# Fitting an antibody to a charged helical surface of TusA

The sulfurtransferase TusA from Actinomycetota poses a problem of mixed chemistry. Its largely helical site sets exposed hydrophobic side chains beside arginines and glutamates, so a binder that reaches for one charge may also come close to its opposite.

Target sequence: MSGPEEVLDCRGQRCPLPVINLARRLPELPVGAVVRVLADDPAAAVDIPAWCRMRGQEFVAAHPEGPGYDVRRRH

Starting antibody Fv: VH: QVQLVQSGAEVKKPGSSVKVSCKASGYTFTNYLIEWVRQAPGQGLEWMGIIDPLNGILSYNQRFKGRVTITADESTSTAYMELSSLRSEDTAVYYCARGEDDDGDYLWLWGQGTLVTVSS VL: DIVMTQTPLSLSVTPGQPASISCRSSQSVVTSNGSTLLHWYLQKPGQSPQLLIYEVSNRASGVPDRFSGSGSGTDFTLKISRVEAEDVGVYYCMQSSQVSLTFGQGTKLEIK

Predicted structure:
């Protein structure tokens, strides 16, 4: 169980800021890398998975005990 | 060739608005974020905002709150920036730019710039 | 917003001599995995900005090796080992660690 290659700390930011951070950073990481987005805006629970579907990236997990969302670069 | 080509220079009166276009060619328009940066005469660079052309997700520099509208038209591979309630200090060259494919956190490809002059 | 402060704001350099430009950020521009999102641009007279250096020290494609970048945390330096006439223009540092991108004020380099 490898941890994320990068953690984007977007706590205190309203959507869509966490998604924009993710969109800028993910291409800089190798294909297969996992980014953990920390976001406490409730909209992130909808917006991050939706972004993954639209961009063809993998939504790996939401962490129910924390504000973390794991996304894997697929391409 | 990969390029961003902007609309021509404009002269505007205070209180009006301007809409600058940024047409992409040579690459898949919806694969890259488009960012807008301006430069007043003899001044530095100021970031205005960003849009994802695929889904319309965007963010603006708060300094322009309420005056900037950024849009993208996938069918024409063209991004737009509209600045309303123009003032003389809005006189600047306006640039669109995008990042590089495998290094997304910097601006790599720039349009040629569009001079907007606001004068009474 | 992260404030980027460049020094000097103007440089006049004899051709063939070195030049050095400093950039300081008001807060860290380092990500959790250690990437430092500090970049350098050159704007030649009458042109759009062009990328020179990304992530502190990586030269963009086509940039001569006389350009080098260094630094860490909040203090960064661009060096030109031997200034040439084509290097004239305004140099900007930029951070991208936040959604709002911010640039330094610029450093104008001239040949004397």
């Amino acid at each position: 169980m490898s941890g994320p290659e990068e953690v984007l700390d977007c706590r205190g930011q309203r959507c869509p800021l966490p998604v924009i951070n993710l969109a800028r950073r993910l291409p800089e990481l190798p294909v297969g890398a996992v980014v953990r987005v920390l976001a406490d805006d409730p909209a992130a629970a909808v917006d991050i998975p939706a972004w993954c579907r639209m961009r063809g990236q993998e939504f790996v997990a939401a962490h129910p005990e924390g504000p973390g969302y794991d996304v894997r670069r697929r391409h | 060739q990969v390029q961003l080509v902007q609309s021509g220079a404009e002269v505007k009166k205070p209180g009006s608005s301007v809409k600058v276009s940024c047409k992409a060619s040579g690459y898949t328009f919806t694969n890259y974020l488009i960012e807008w940066v301006r430069q007043a005469p003899g001044q530095g660079l100021e970031w205005m905002g960003i849009i994802d052309p695929l889904n319309g997700i965007l963010s603006y520099n708060q300094r322009f709150k309420g005056r900037v509208t950024i849009t993208a038209d996938e069918s024409t591979s063209t991004a737009y920036m509209e600045l309303s309630s123009l003032r003389s200090e809005d006189t600047a060259v306006y640039y669109c730019a995008r990042g590089e494919d495998d290094d997304g956190d910097y601006l790599w490809l720039w349009g040629q710039g569009t001079l907007v002059t606001v004068s009474s | 917003d992260i404030v980027m402060t460049q020094t000097p704001l103007s440089l006049s350099v004899t051709p063939g001599q070195p030049a050095s430009i400093s950039c300081r950020s008001s807060q860290s521009v380092v990500t959790s995995n250690g990437s430092t999102l500090l970049h350098w641009y050159l704007q030649k007279p009458g042109q759009s900005p062009q990328l020179l250096i990304y992530e502190v020290s990586n030269r963009a494609s086509g940039v001569p090796d006389r350009f080098s970048g260094s630094g860490s945390g909040t203090d960064f330096t661009l060096k030109i080992s031997r200034v040439e006439a084509e290097d004239v223009g305004v140099y900007y540092c930029m951070q991208s660690s936040q959604v709002s991108l911010t640039f330094g004020q610029g450093t104008k380099l001239e040949i004397k």

All structures and outcomes here come from computational prediction, not from experiment. Antibody residues carry H: for the heavy chain or L: for the light chain, target residues have no prefix, and numbering runs sequentially along each chain. Each round mutates the reference, the best design so far, and only favored variants are carried forward.

## CDR-H3 and the surrounding loops

Round 1 combines H:Asp105→Glu in CDR-H3 with L:Leu101→Glu in CDR-L3, and the calculation strongly disfavors it. In the reference, H:Asp105 forms a salt bridge with Arg25 and L:Leu101 rests against Arg24. The variant cannot be placed reliably. Burying a new charge may be costly, but neither mutation is tested alone.

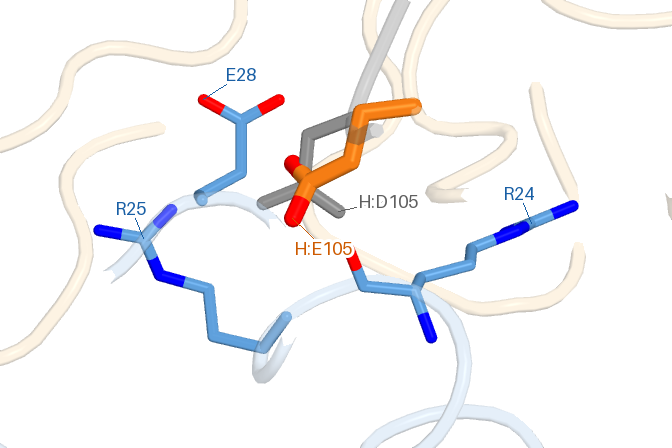
H:Asp105→Glu with Arg24, Arg25 and Glu28; close-ups show the old side chain in gray, the new one in orange and target residues in blue. The close-ups each come from a single predicted structure, whose polar contacts are dashed; only those that persist from model to model count as bonds in the text.

In round 2, H:Leu33→Glu in CDR-H1 and L:Glu55→Phe in CDR-L2 leave the modelled interaction about as strong. The antibody sits differently, with H:Glu33 against Leu17 and Ile20, whereas the leucine met Ala23. L:Phe55 removes a negative charge near Glu28 but finds no lasting partner.

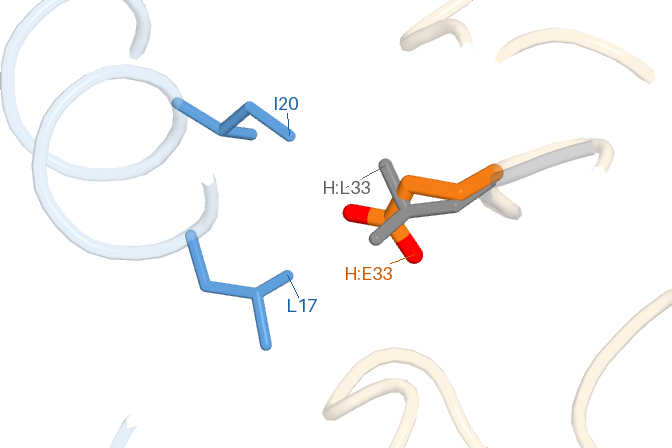
H:Leu33→Glu with Leu17 and Ile20, the old binder overlaid on the new pose.

Round 3, H:Asp102→Glu in CDR-H3, makes no appreciable difference to the calculation. Both acids only graze Pro27, so the extra methylene probably has little to act on, although neighboring H:Asp103 now leans on Glu28.

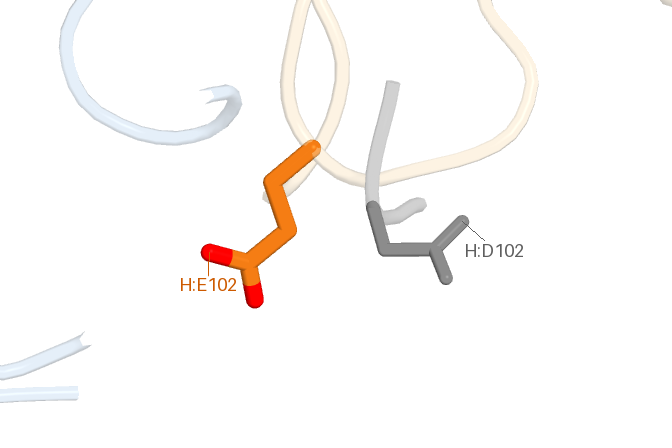
H:Asp102→Glu, the old binder overlaid on the new pose.

Round 4 pairs H:Gly104→Arg in CDR-H3 with L:Ser32→Asn in CDR-L1, and the modelled strength holds level. The serine had hydrogen-bonded to the Val7 backbone. In a changed pose, the asparagine bonds to Asp40, while H:Arg104 reaches Leu17 and the Cys15 backbone. New contacts need not mean a gain.

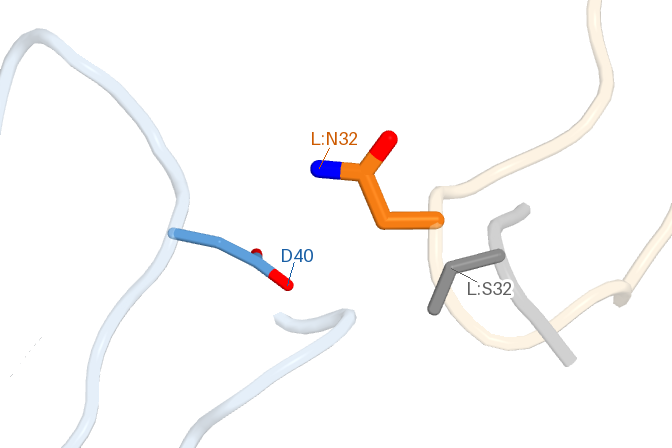
L:Ser32→Asn with Asp40, the old binder overlaid on the new pose.

With H:Ser59→Asp in CDR-H2 and L:Ser32→Leu, round 5 makes the modelled interaction much weaker. No dependable pose emerges. Leucine lacks the hydroxyl for bonding to Val7, and aspartate would bring charge near hydrophobic Leu17 and Ile20; either could be responsible.

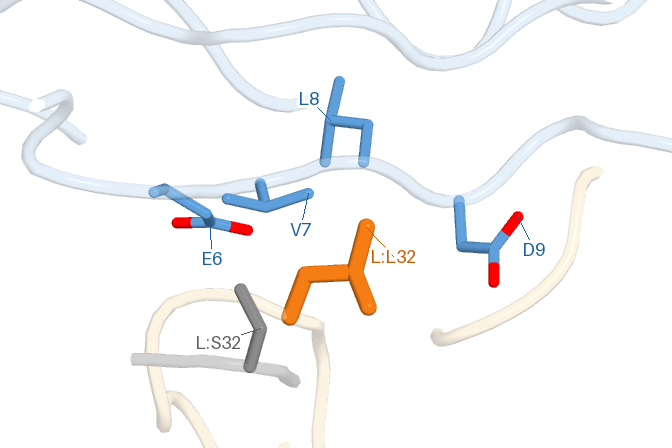
L:Ser32→Leu with Glu6, Val7, Leu8 and Asp9, the variant overlaid on the earlier pose.

Round 6, H:Tyr106→Glu in CDR-H3, is favored by the calculation and becomes the reference. The tyrosine had no consistent contact, and the glutamate lies near like-charged Glu28, which does not explain the gain. The benefit may be indirect: Arg25 trades its salt bridge with H:Asp105 for one with L:Glu55 and bonds to L:Ser35. Meanwhile, L:Thr31 bonds to Glu6, and H:Asp103 is no longer close to Glu28.

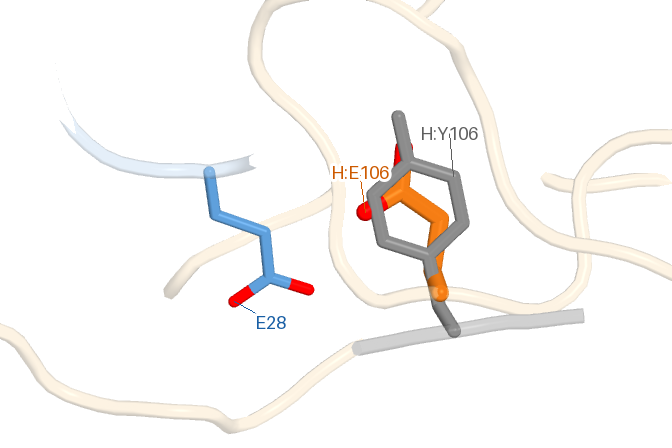
H:Tyr106→Glu with Glu28.

## The helix from Ile20 to Arg25

Round 7 introduces H:Leu33→Ile and H:Asp102→Trp, a strongly disfavored pair. The leucine had covered Ala23 and Arg24, while the aspartate only brushed Pro27 and Glu28. Altered branching or added bulk might spoil the fit, but the predicted placement is too uncertain to tell.

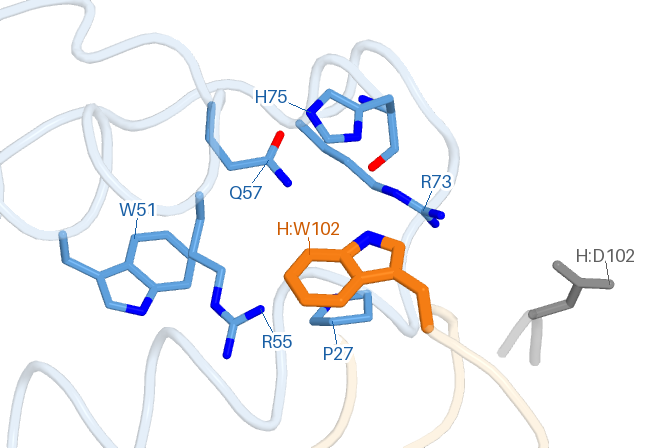
H:Asp102→Trp with Pro27, Trp51, Arg55 and Arg73, the variant overlaid on the earlier pose.

In round 8, H:Ile50→Leu in CDR-H2 and L:Leu37→Phe in CDR-L1 weaken the modelled interaction. They keep their respective partners, Ile20 and Arg25, but CDR-L1 loses hydrogen bonds to Glu6 and Val7. That loss may outweigh new heavy-chain contacts, including a salt bridge from H:Asp101 to Arg73.

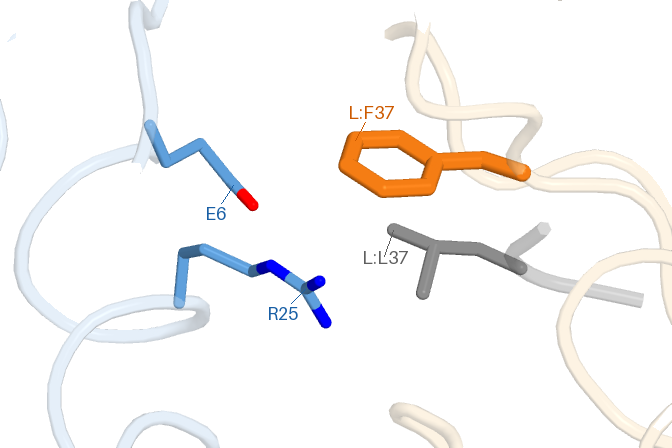
L:Leu37→Phe with Glu6 and Arg25.

## CDR-L1 between Glu6 and Glu28

Round 9 brings L:Asn33→Arg and L:Ser35→Glu, with essentially no change in modelled strength. Hydrogen bonds to Glu6 and Arg25 give way to salt bridges, L:Arg33 with Glu5 and L:Glu35 with Arg25. However, the new arginine also lies near Arg25 and the new glutamate near Glu6, so attraction and repulsion plausibly cancel.

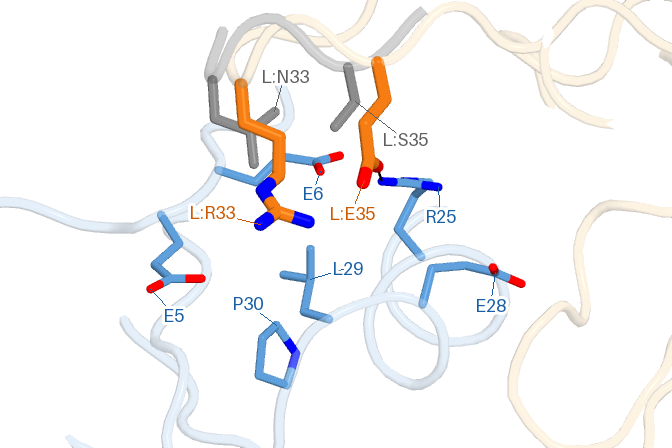
L:Asn33→Arg and L:Ser35→Glu with Glu5, Glu6, Arg25 and Leu29.

Round 10 tries H:Asn31→Lys in CDR-H1 with L:Ser35→Arg; the modelled interaction gets stronger, and both join the reference. Where serine bonded to Arg25, L:Arg35 forms salt bridges with Glu6 and Glu28, apparently offsetting its closeness to Arg25 and the loss of other light-chain bonds. The L:Ser96 backbone also gains a bond to Arg25. H:Lys31, like the asparagine, only skims Arg55, making the arginine the likelier contributor, though it is not isolated.

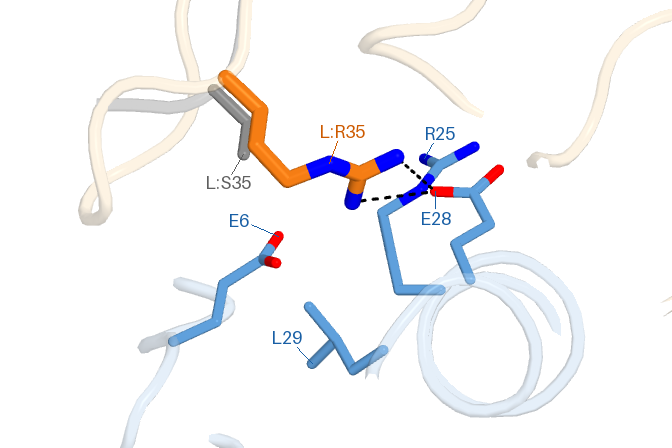
L:Ser35→Arg with Glu6, Arg25, Glu28 and Leu29.

## CDR-H2 and its neighbors across the helices

Round 11 lengthens two acids, H:Glu35→Asp excepted in CDR-H1, which is shortened, and H:Asp52→Glu in CDR-H2; the calculation is indifferent. Their respective salt bridges with Arg24 and Arg55 survive, and H:Glu52 also reaches Trp51. Charge seems to matter more here than exact length.

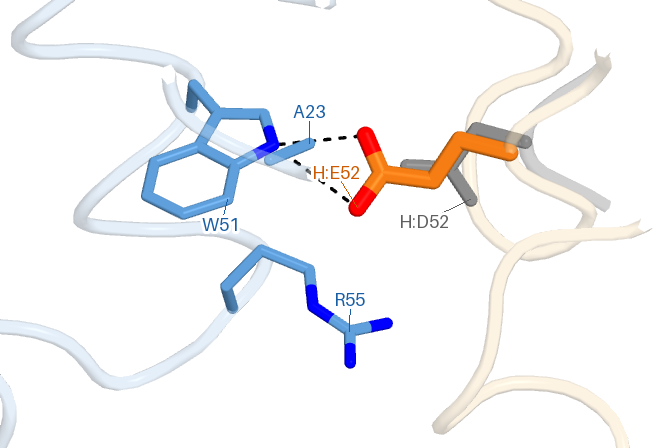
H:Asp52→Glu with Ala23, Trp51 and Arg55.

H:Ile50→Thr and H:Asp102→Asn, in round 12, are heavily disfavored. In the reference, the isoleucine lies against Ile20 and Arg24, and the aspartate by now pairs with Arg73. The variant has no trustworthy pose, perhaps because it gives up both hydrophobic surface and a paired charge.

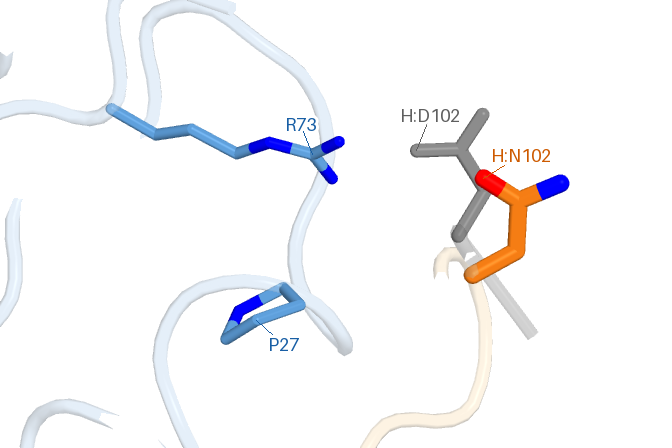
H:Asp102→Asn with Pro27 and Arg73.

Round 13 combines H:Asn55→Thr in CDR-H2 with H:Asp103→Asn in CDR-H3, and the calculation favors it, making it the reference. Threonine keeps the contact with Met54, while H:Ile57 shifts from Pro16 to Val19 and H:Leu54 leaves Met54. The aspartate had no regular partner, and H:Asn103 merely grazes Glu28. Less negative charge near that glutamate may help, but the contacts offer no clear explanation.

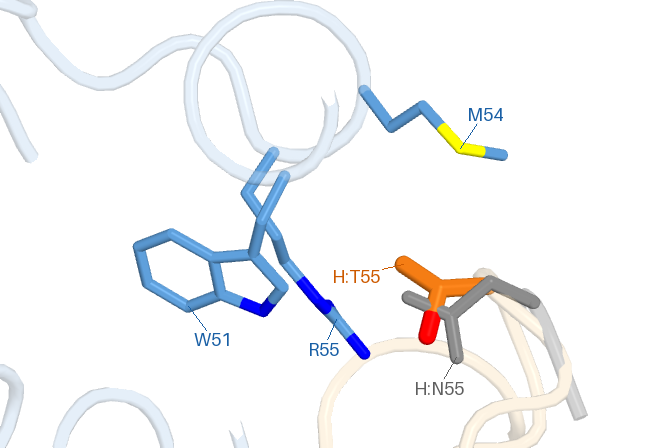
H:Asn55→Thr with Trp51, Met54 and Arg55.

In round 14, H:Leu33→Val and H:Leu54→Tyr make the modelled interaction far weaker. The pose changes: valine scarcely reaches Ile20, where leucine had covered Ala23 and Arg24, and H:Tyr54 meets Arg24 in place of Arg55. The shorter valine may no longer support the earlier arrangement.

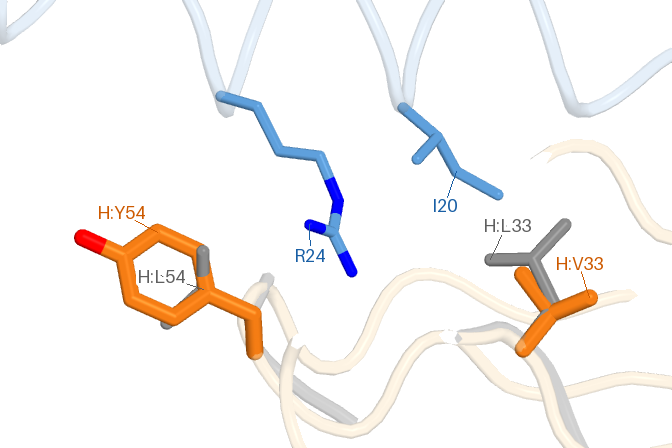
H:Leu33→Val and H:Leu54→Tyr with Ile20 and Arg24, the old binder overlaid on the new pose.

Round 15 pairs H:Leu54→Tyr with L:Leu37→Ser and is strongly disfavored. This tyrosine lies against Met54 and Arg55, but the small serine nearly loses Arg25, and L:Ser32 stops pressing on Val7. Lost light-chain packing is a plausible cause, although the tyrosine, shared with round 14, may contribute.

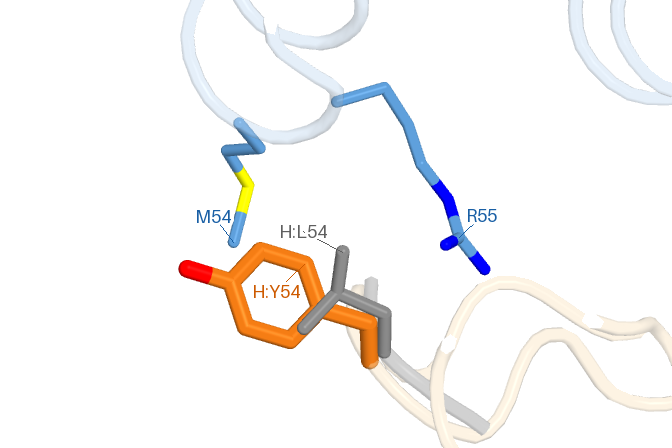
H:Leu54→Tyr with Met54 and Arg55.

With H:Leu33→Tyr and H:Ile50→Leu in round 16, the modelled interaction weakens sharply. Both new side chains touch Ile20, and the tyrosine retains Ala23, but both lose Arg24, as does L:Leu101. This suggests that the arginine's hydrocarbon stem benefits from closely fitting neighbors.

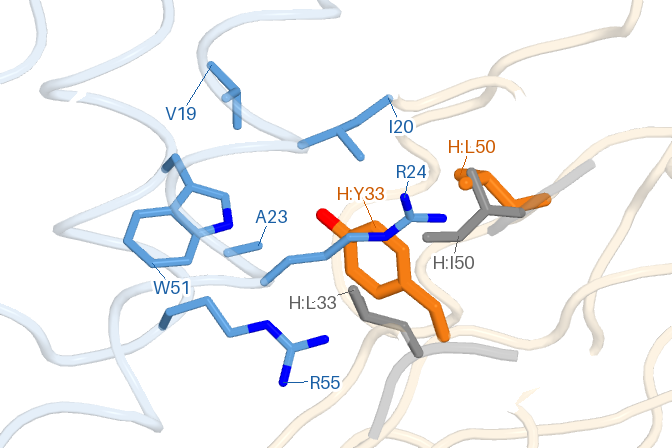
H:Leu33→Tyr and H:Ile50→Leu with Ile20, Ala23 and Arg24.

## The rim of the interface

Round 17 makes H:Thr30→Trp in CDR-H1 and L:Arg35→Leu, which the calculation disfavors by a wide margin. H:Trp30 preserves the backbone hydrogen bond to Arg55, whereas leucine cannot keep the salt bridge with Glu28. H:Glu106 also loses the bridge it has acquired with Arg25. Disruption of this charged network probably matters, though a cost from tryptophan cannot be excluded.

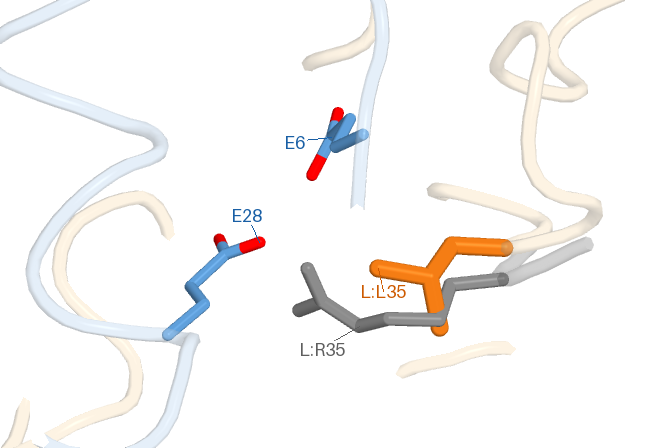
L:Arg35→Leu with Glu6 and Glu28.

In round 18, H:Thr55→Trp and H:Asp102→Tyr give a weaker modelled interaction. Tryptophan spreads beyond Met54 to Val19, Asp47, Ala50 and Trp51. Tyrosine exchanges the Arg73 salt bridge for contact with Leu29 and Pro30 and a backbone bond to Pro27. The broader coverage apparently fails to repay the lost charge pair or the cost of fitting large rings.

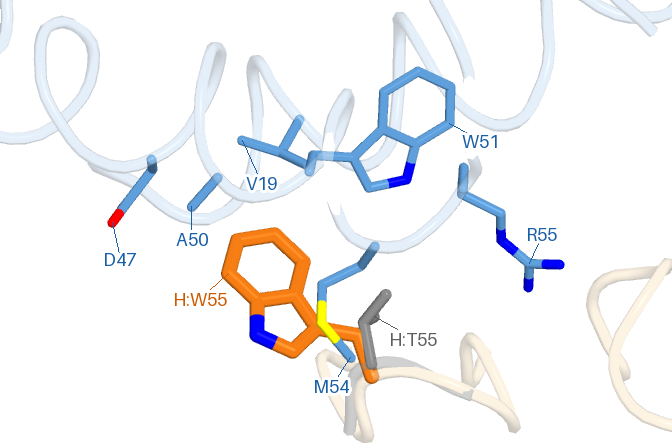
H:Thr55→Trp with Val19, Asp47, Ala50, Trp51 and Met54.

## The interface as a whole

The best design is the reference from round 13, which the calculation strongly favors over the start. It carries H:Asn31→Lys, H:Asn55→Thr, H:Asp103→Asn, H:Tyr106→Glu and L:Ser35→Arg.

Final sequence: VH: QVQLVQSGAEVKKPGSSVKVSCKASGYTFTKYLIEWVRQAPGQGLEWMGIIDPLTGILSYNQRFKGRVTITADESTSTAYMELSSLRSEDTAVYYCARGEDDNGDELWLWGQGTLVTVSS VL: DIVMTQTPLSLSVTPGQPASISCRSSQSVVTSNGRTLLHWYLQKPGQSPQLLIYEVSNRASGVPDRFSGSGSGTDFTLKISRVEAEDVGVYYCMQSSQVSLTFGQGTKLEIK

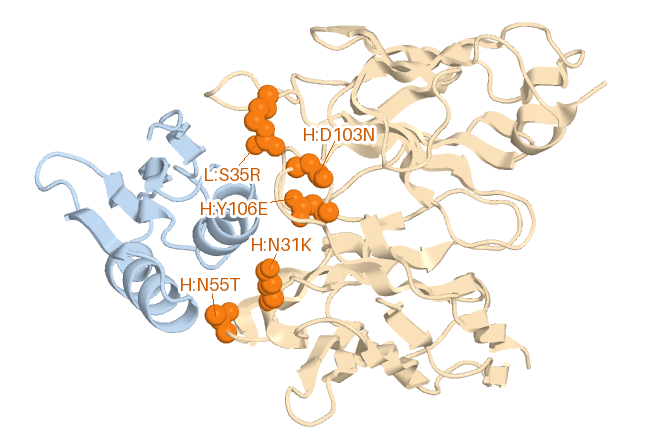
The final complex, with the target in pale blue, the binder in pale orange and side chains that differ from the start as orange spheres.

The predictions favor an aliphatic center, with H:Leu33, H:Ile50, H:Ile57, L:Leu37, L:Val99 and L:Leu101 covering the helix from Leu17 to Arg25. Beside it, the moderately sized H:Leu54 and H:Thr55 meet Arg55 and Met54, and the small, polar L:Ser32 bonds to the Val7 backbone.

Around that center they favor matched charges: acids at H:35 for Arg24, H:52 for Arg55, H:102 for Arg73 and H:106 for Arg25, and arginine at L:35 for Glu28. Of the retained mutations, only H:Tyr106→Glu is tested alone, so most individual preferences remain inferences.

The predictions argue against shrinking or reshaping the central side chains, removing paired charges, or adding aromatic bulk merely to touch more of the target.